The site on cytokinin riboside 5'-monophosphate phosphoribohydrolase posed a problem of mixed chemistry. Its helices presented methionines, aromatic rings and branched hydrocarbons alongside lysines and glutamates, and a binder had to cover that surface while accommodating its charges. The structures and binding outcomes described here were all computed, with no affinity measurement behind them.

The target sequence was: MNKRKVIPSLRSLADQERATAKKARASWQMFTIMAEFIEATEYLSEIRPAVSIYGSARLKPDTPHYKLAAQIARKLSDAGFAVISGGGPGIMEAANKGAHAGKAPSVGLNIELPHEQAGNHYQDISLRFRHFFTRKVTFVKNSDAVIVMPGGFGTLDELSEVLTLIQTKKSRLVPIILVGSEFWKGLLQWFRDQLIPMGLINPEDMNLMQVIDDPDQVLDAVLAFYEDSGEEEGSDDEGHPPRPDEDRMFYL

The starting binder, a 68-residue minibinder with three helices, was: MRLDRRDEDELLRELRRIFRRYESGDTGGALIEFLAMFDRYFDRFSDNFRNRREFFYFLYRLFANSDR

Folding the sequences together gives this model.
Amino acid sequence: MNKRKVIPSLRSLADQERATAKKARASWQMFTIMAEFIEATEYLSEIRPAVSIYGSARLKPDTPHYKLAAQIARKLSDAGFAVISGGGPGIMEAANKGAHAGKAPSVGLNIELPHEQAGNHYQDISLRFRHFFTRKVTFVKNSDAVIVMPGGFGTLDELSEVLTLIQTKKSRLVPIILVGSEFWKGLLQWFRDQLIPMGLINPEDMNLMQVIDDPDQVLDAVLAFYEDSGEEEGSDDEGHPPRPDEDRMFYL
Amino acid sequence: MRLDRRDEDELLRELRRIFRRYESGDTGGALIEFLAMFDRYFDRFSDNFRNRREFFYFLYRLFANSDR
């Protein structure tokens, strides 16, 4: 596997040129946001097919879900999928570690925080985002599947965002796989007990998600989702083609 | 210069228009328009720039050096 260098950020250039005059700050804000998108496009233009893995920043390497995430990432990578994580510790690290050992690129979309420097050490491509928004859009644009490991509020935020984008047709259909059935069962039951009866989601919205515990079945589920899209020629408009960026612009 | 003056003036007019939209409060619309403009002109000037990063730096400098 070829290692790819961390590339100097257009964001850093814009920051260095930022004047102290407050009236110029709005134009540099626009340019710094655009710099993040342009840089991401430059280094991720050939990345697909790709799978994002979300999960806890807190799980240690010796925990079962850390090891499971690394296994899943390795299997996806060996099957030709780039693996994208948030670039931090915990499950993000496990995803990058598994992919780094595999055949396809390991990608980290790191958030730049005060006093923090580098993401985990297993990224073949490492991008840095000053803005949470641009990082989220980059995940959505580049993911052909989403794997959600156990995690906290940040993981739930990411899960709910992808569900909302698909439900409202602001993003194409992709497989969403929840790993860790014991972890997720309470949340899914809560959706069934509260959201559906109150009419807050439709019963069929539960079909956007699959719950899978076995790493091989995770890979199989991703592959099965796309098996029909490569040969469809008729008027079957089911959105099978994996084109995440065709007509879906981010919304601000 | 990598582009002739006519092309530079066209790009600067577009950048100024998009930035005025950004300043007026339609930040989302302006960002989307910037991306569309960027892709269109990068394709048009693909022989003049090695990659998107180089073209972005060109736009940044063009805008920064303009009279305000």
């Amino acid at each position: 596997m070829n290692k790819r260098k961390v590339i100097p950020s257009l964001r850093s250039l814009a920051d260095q040129e930022r004047a102290t005059a407050k009236k110029a700050r709005a134009s540099w804000q626009m340019f710094t946001i655009m710099a993040e998108f342009i840089e991401a496009t430059e280094y991720l233009s050939e990345i697909r097919p790709a799978v994002s893995i979300y999960g806890s920043a807190r799980l240690k390497p010796d925990t079962p879900h850390y090891k499971l995430a690394a296994q899943i990432a390795r299997k996806l990578s060996d099957a030709g999928f780039a693996v994208i994580s948030g670039g931090g510790p915990g499950i993000m690290e496990a995803a990058n570690k598994g992919a780094h050992a595999g055949k396809a690129p390991s990608v980290g979309l790191n958030i730049e925080l005060p006093h923090e420097q580098a993401g985990n050490h297993y990224q073949d491509i490492s991008l840095r985002f000053r803005h949470f928004f641009t990082r989220k859009v980059t995940f959505v644009k580049n993911s052909d599947a989403v794997i959600v490991m156990p995690g906290g509020f940040g993981t739930l935020d990411e899960l709910s965002e992808v569900l909302t984008l698909i439900q409202t047709k602001k993003s194409r259909l992709v497989p969403i796989i929840l790993v860790g059935s014991e972890f997720w069962k309470g949340l899914l039951q809560w959706f069934r007990d509260q959201l559906i009866p109150m009419g807050l989601i439709n019963p069929e919205d539960m079909n956007l998600m699959q719950v899978i515990d076995d790493p091989d079945q995770v890979l199989d589920a991703v592959l099965a989702f796309y098996e029909d899209s490569g040969e469809e020629e008729g008027s079957d408009d089911e959105g099978h083609p994996p084109r995440p960026d065709e007509d879906r612009m981010f919304y601000l | 210069m990598r582009l002739d003056r006519r092309d530079e003036d066209e790009l600067l007019r577009e950048l100024r228009r998009i930035f005025r939209r950004y300043e007026s409060g339609d930040t989302g619309g302006a960002l989307i328009e910037f991306l569309a403009m960027f892709d269109r002109y990068f394709d048009r000037f693909s022989d003049n720039f090695r990659n998107r990063r180089e073209f972005f730096y060109f736009l940044y400098r063009l805008f920064a050096n303009s009279d305000r």

Each mutant was made from the best binder so far, the incumbent, and compared with it.

L35->A with Y57->D rendered the binder less potent in the prediction. L35, on binder helix 2, had lain against target M34, F37 and M249, while Y57, on helix 3, had no consistent partner. The mutant could not be placed reliably, so lost hydrophobic contact was only a plausible cause. The starting binder remained the incumbent.

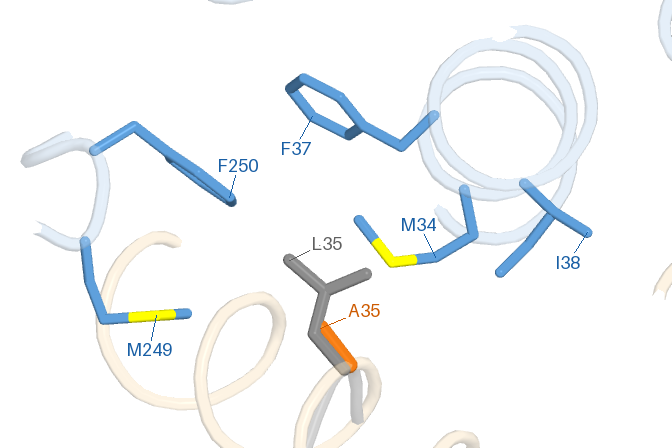
L35->A is overlaid on the earlier pose near target M34, F37 and M249, with the old side chain gray, the new one orange and target residues blue. In every panel, a dashed line is a polar contact in that particular model; the text follows the consensus of the predictions, so the two can differ.

The F34->E, Y57->F mutant's modelled grip was no tighter or looser than before. On binder helix 2, F34 had met target F31 and M34; the glutamate met M30 and M34, and binder position 57 still lacked a steady partner. The pose shifted, and new contacts from helix 1 may have offset losses elsewhere. Neither mutation was kept.

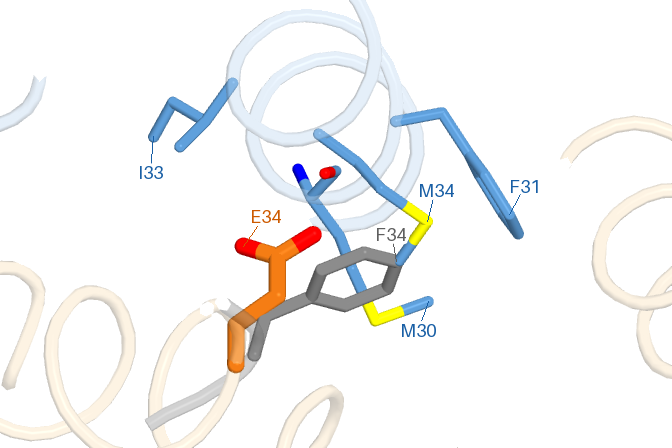
F34->E is shown near target M30, F31 and M34, with the old binder laid onto the new pose.

Given D39->E, predicted binding rose. The aspartate on binder helix 2 had made no lasting contact, and the glutamate, one methylene longer, only grazed target T41. Elsewhere, binder R52 formed a salt bridge with target E42, and binder I32 and L35 reached target M249 and L252, respectively. The benefit may therefore have been indirect. This mutant became the incumbent.

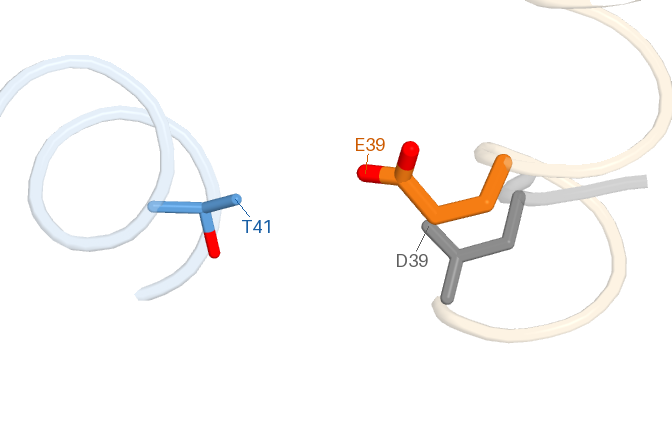
D39->E is shown beside target T41.

The L35->K mutant was predicted to bind far less strongly. The leucine had rested against target M34 and L252, and with lysine no dependable pose emerged. Placing a charge among nonpolar groups costs it its hydration, which probably explained the loss. The mutation was discarded.

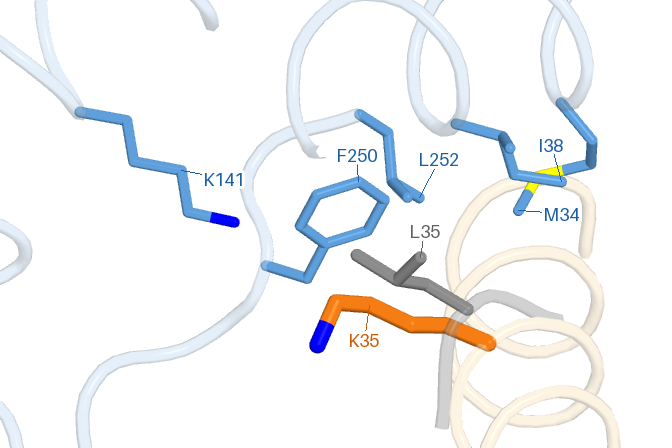
L35->K is shown near target M34, K141 and L252.

I32->W rendered the binder more potent in the model. The isoleucine on binder helix 2 had touched M249 and L252 in the target's tail. Tryptophan retained L252 and reached target F133, V137 and L165, its broad ring apparently covering a helical patch beyond the smaller residue's reach. Although binder R52 lost its salt bridge and R53 a hydrogen bond, the mutant became the incumbent.

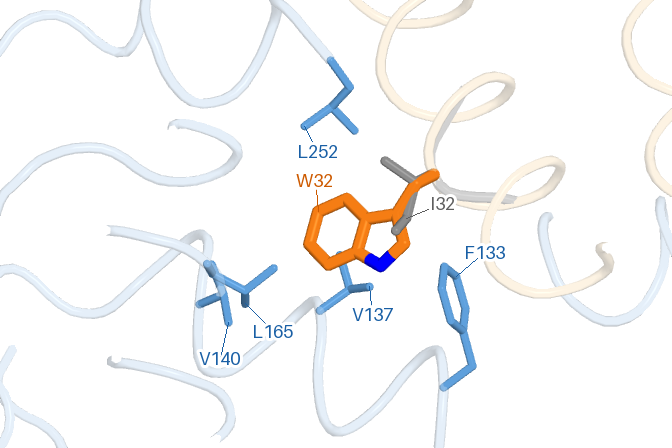
I32->W is shown among target F133, V137, L165 and L252, with the old binder laid onto the new pose.

The F56->M mutant's computed grip was about as tight as before. On binder helix 3, the phenylalanine had covered target F31, M34, A35 and I38, and methionine preserved all but A35. A flexible hydrophobic chain seemed an adequate substitute for the ring, but F56 stayed.

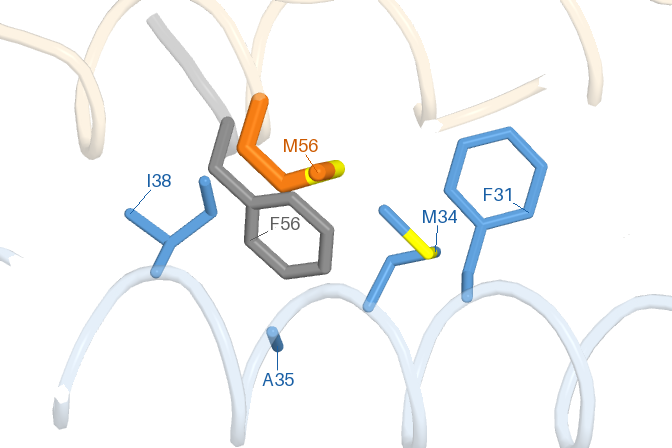
F56->M is shown against target F31, M34, A35 and I38.

With F34->S and E39->F, predicted binding dropped. Binder F34 had by then spanned target M30, F31 and M34, of which serine kept only M34. The new phenylalanine settled against target F37 and T41, where glutamate had merely brushed F37 and K141. Since a mutant lacking F34 had held level earlier, losing that ring could not simply be blamed. Both mutations were set aside.

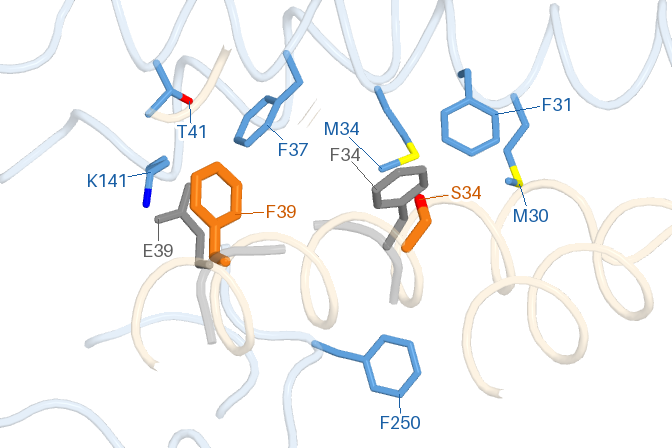
F34->S and E39->F are shown with target M30, F31, M34, F37 and T41.

The G28->E, Y60->W mutant was expected to bind more strongly. On binder helix 2, glycine had scarcely reached target F133; glutamate lay against that ring and formed a salt bridge with target K136. On helix 3, tryptophan extended the tyrosine's contact with target F31 to W28 and T32. Charge pairing and wider aromatic coverage were both plausible contributors, but were never tested apart. Both mutations passed into the new incumbent.

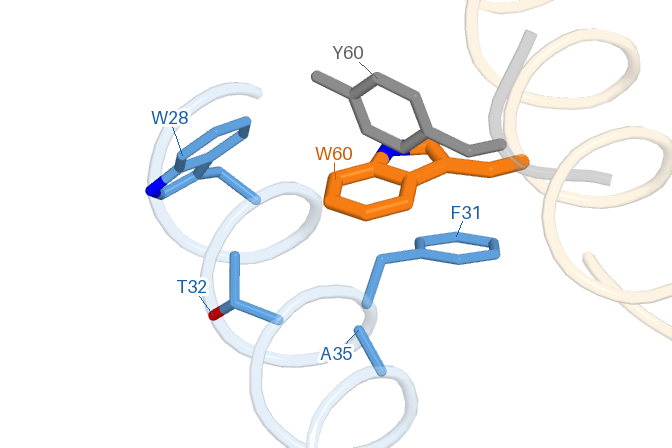
Y60->W is shown against target W28, F31 and T32.

R52->L with W60->A rendered the binder far less potent in the prediction. On binder helix 3, leucine sat more closely against target I38, T41 and E42 than arginine had, but alanine gave up target W28 and T32 and kept only F31. The lost aromatic surface could have been responsible, as could the removal of a positive charge near target E42. The incumbent stood.

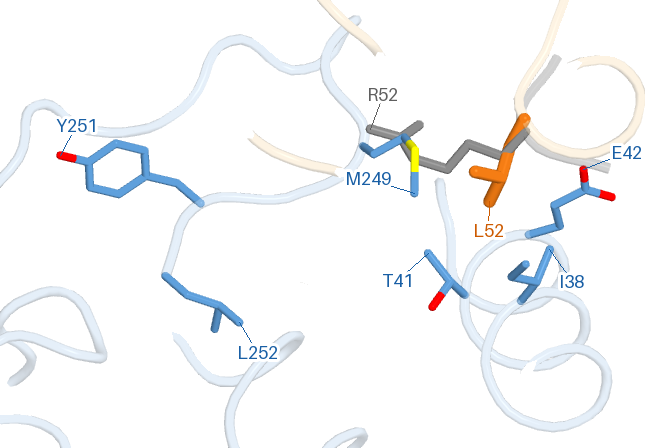
R52->L is shown near target I38, T41 and E42.

The F19->Y, L35->A mutant's modelled grip was looser than before. On binder helix 1, tyrosine kept the phenylalanine's contacts with target K23, A26, S27 and M30 and added a hydrogen bond to the K23 backbone. Binder L35 had bridged target M34, F37, F133 and V137, whereas alanine reached only F37. That shrinkage was the likelier cause, consistent with the earlier alanine mutant. Neither mutation was retained.

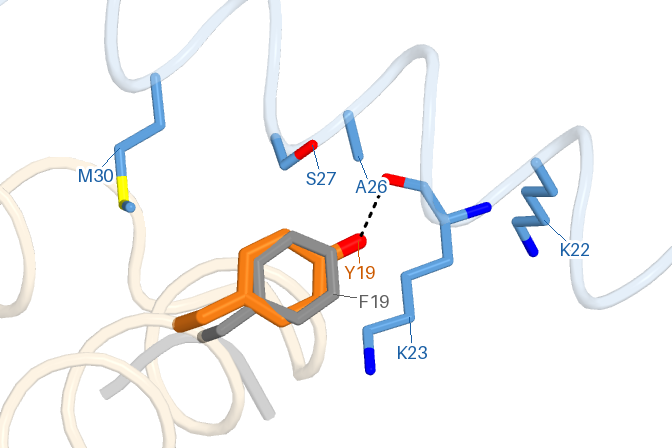
F19->Y is shown beside target K23, A26, S27 and M30.

Given L31->Y and R52->F, predicted binding dropped sharply. On binder helix 2, tyrosine kept the leucine's contacts with target I33, M34 and F133 and added M30. The phenylalanine met target T41 and E42, which arginine had only skimmed. Some neighboring contacts disappeared and others formed, leaving the size of the loss unexplained. Both mutants lacking R52 had fared badly, though each carried another mutation. The incumbent was unchanged.

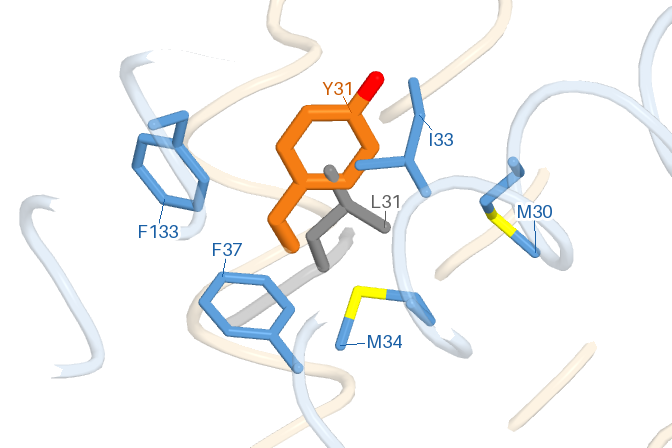
L31->Y is shown among target M30, I33, M34 and F133.

The F19->L, L35->K mutant was predicted to bind much less strongly. Leucine at binder position 19 preserved the ring's partners, but the lysine lost the hydrophobic contacts of L35 and lay close to target K141, another positive charge. Because L35->K had been similarly damaging alone, it probably accounted for the result. The pair was rejected.

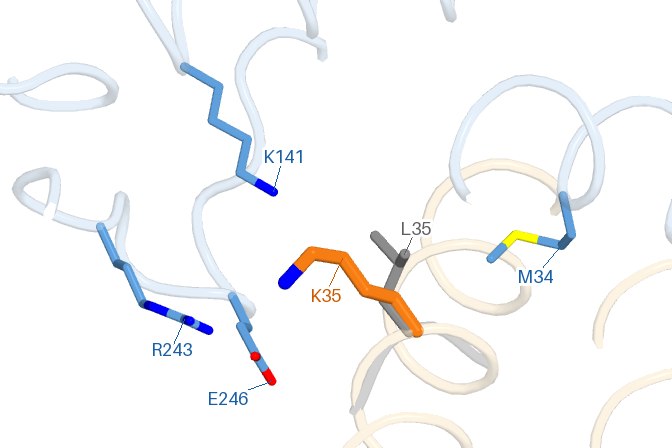
L35->K is shown near target M34 and K141, with the old binder laid onto the new pose.

F19->S rendered the binder neither more nor less potent in the model. Serine exchanged the ring's broad contact for a hydrogen bond to target S27. Binder Y57 also gained a hydrogen bond to target E39, and binder F63 reached S27, perhaps in compensation. The ring thus appeared dispensable, although the incumbent kept it.

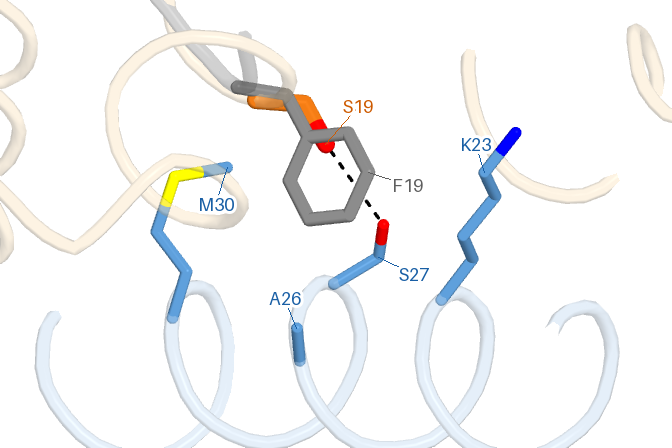
F19->S is shown beside target S27, with K23, A26 and M30 nearby.

The F19->L, L59->K mutant's computed grip was far looser than before. L59, on binder helix 3, had only grazed target F31, and the mutant gave no trustworthy pose. Since position 19 had tolerated serine, suspicion fell on the lysine, which may have disturbed the binder's own core. Neither mutation was carried forward.

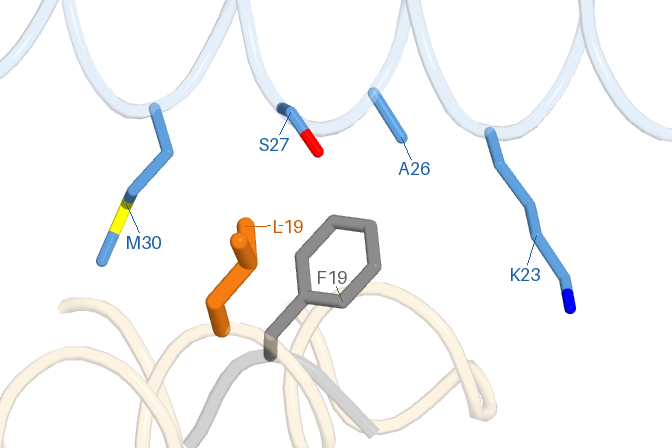
F19->L is shown with target K23, A26, S27 and M30.

With L59->I, predicted binding stayed level. Isoleucine made the same marginal contact with target F31, and binder E39 gained one with target F250. Exchanging one branched hydrocarbon for another apparently mattered little, and L59 was retained.

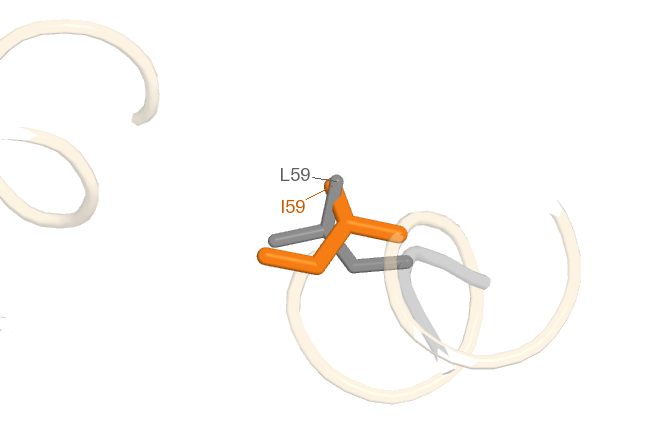
L59->I is shown with no target residue close enough to be drawn.

The best design overall combined G28->E, I32->W, D39->E and Y60->W. It had a confidently modelled interface and was predicted to bind far better than the starting binder.

Its sequence was: MRLDRRDEDELLRELRRIFRRYESGDTEGALWEFLAMFERYFDRFSDNFRNRREFFYFLWRLFANSDR

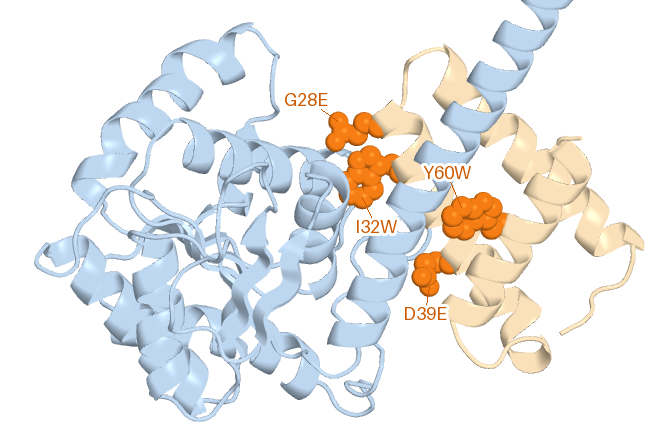
The final complex is shown with the target pale blue, the binder pale orange and the side chains that differ from the start as orange spheres.

The predictions favored a continuous hydrophobic face on binder helices 2 and 3. Its best-supported elements were leucine at 35, against target M34, F37, F133 and V137, and tryptophan at 32, against target F133, V137 and L165. Binder L31, F34, F38 and F56 filled out that face, with methionine also acceptable at 56. Tryptophan at 60, over target W28 and F31, was favored jointly with glutamate at 28, paired with target K136. Glutamate was preferred to aspartate at binder position 39, while position 19 was permissive.

The clearest thing to avoid was lysine at binder position 35. On the weaker evidence of double mutants, the predictions also disfavored alanine at 35 or 60, lysine at 59, tyrosine at 31 and hydrophobic replacements for R52.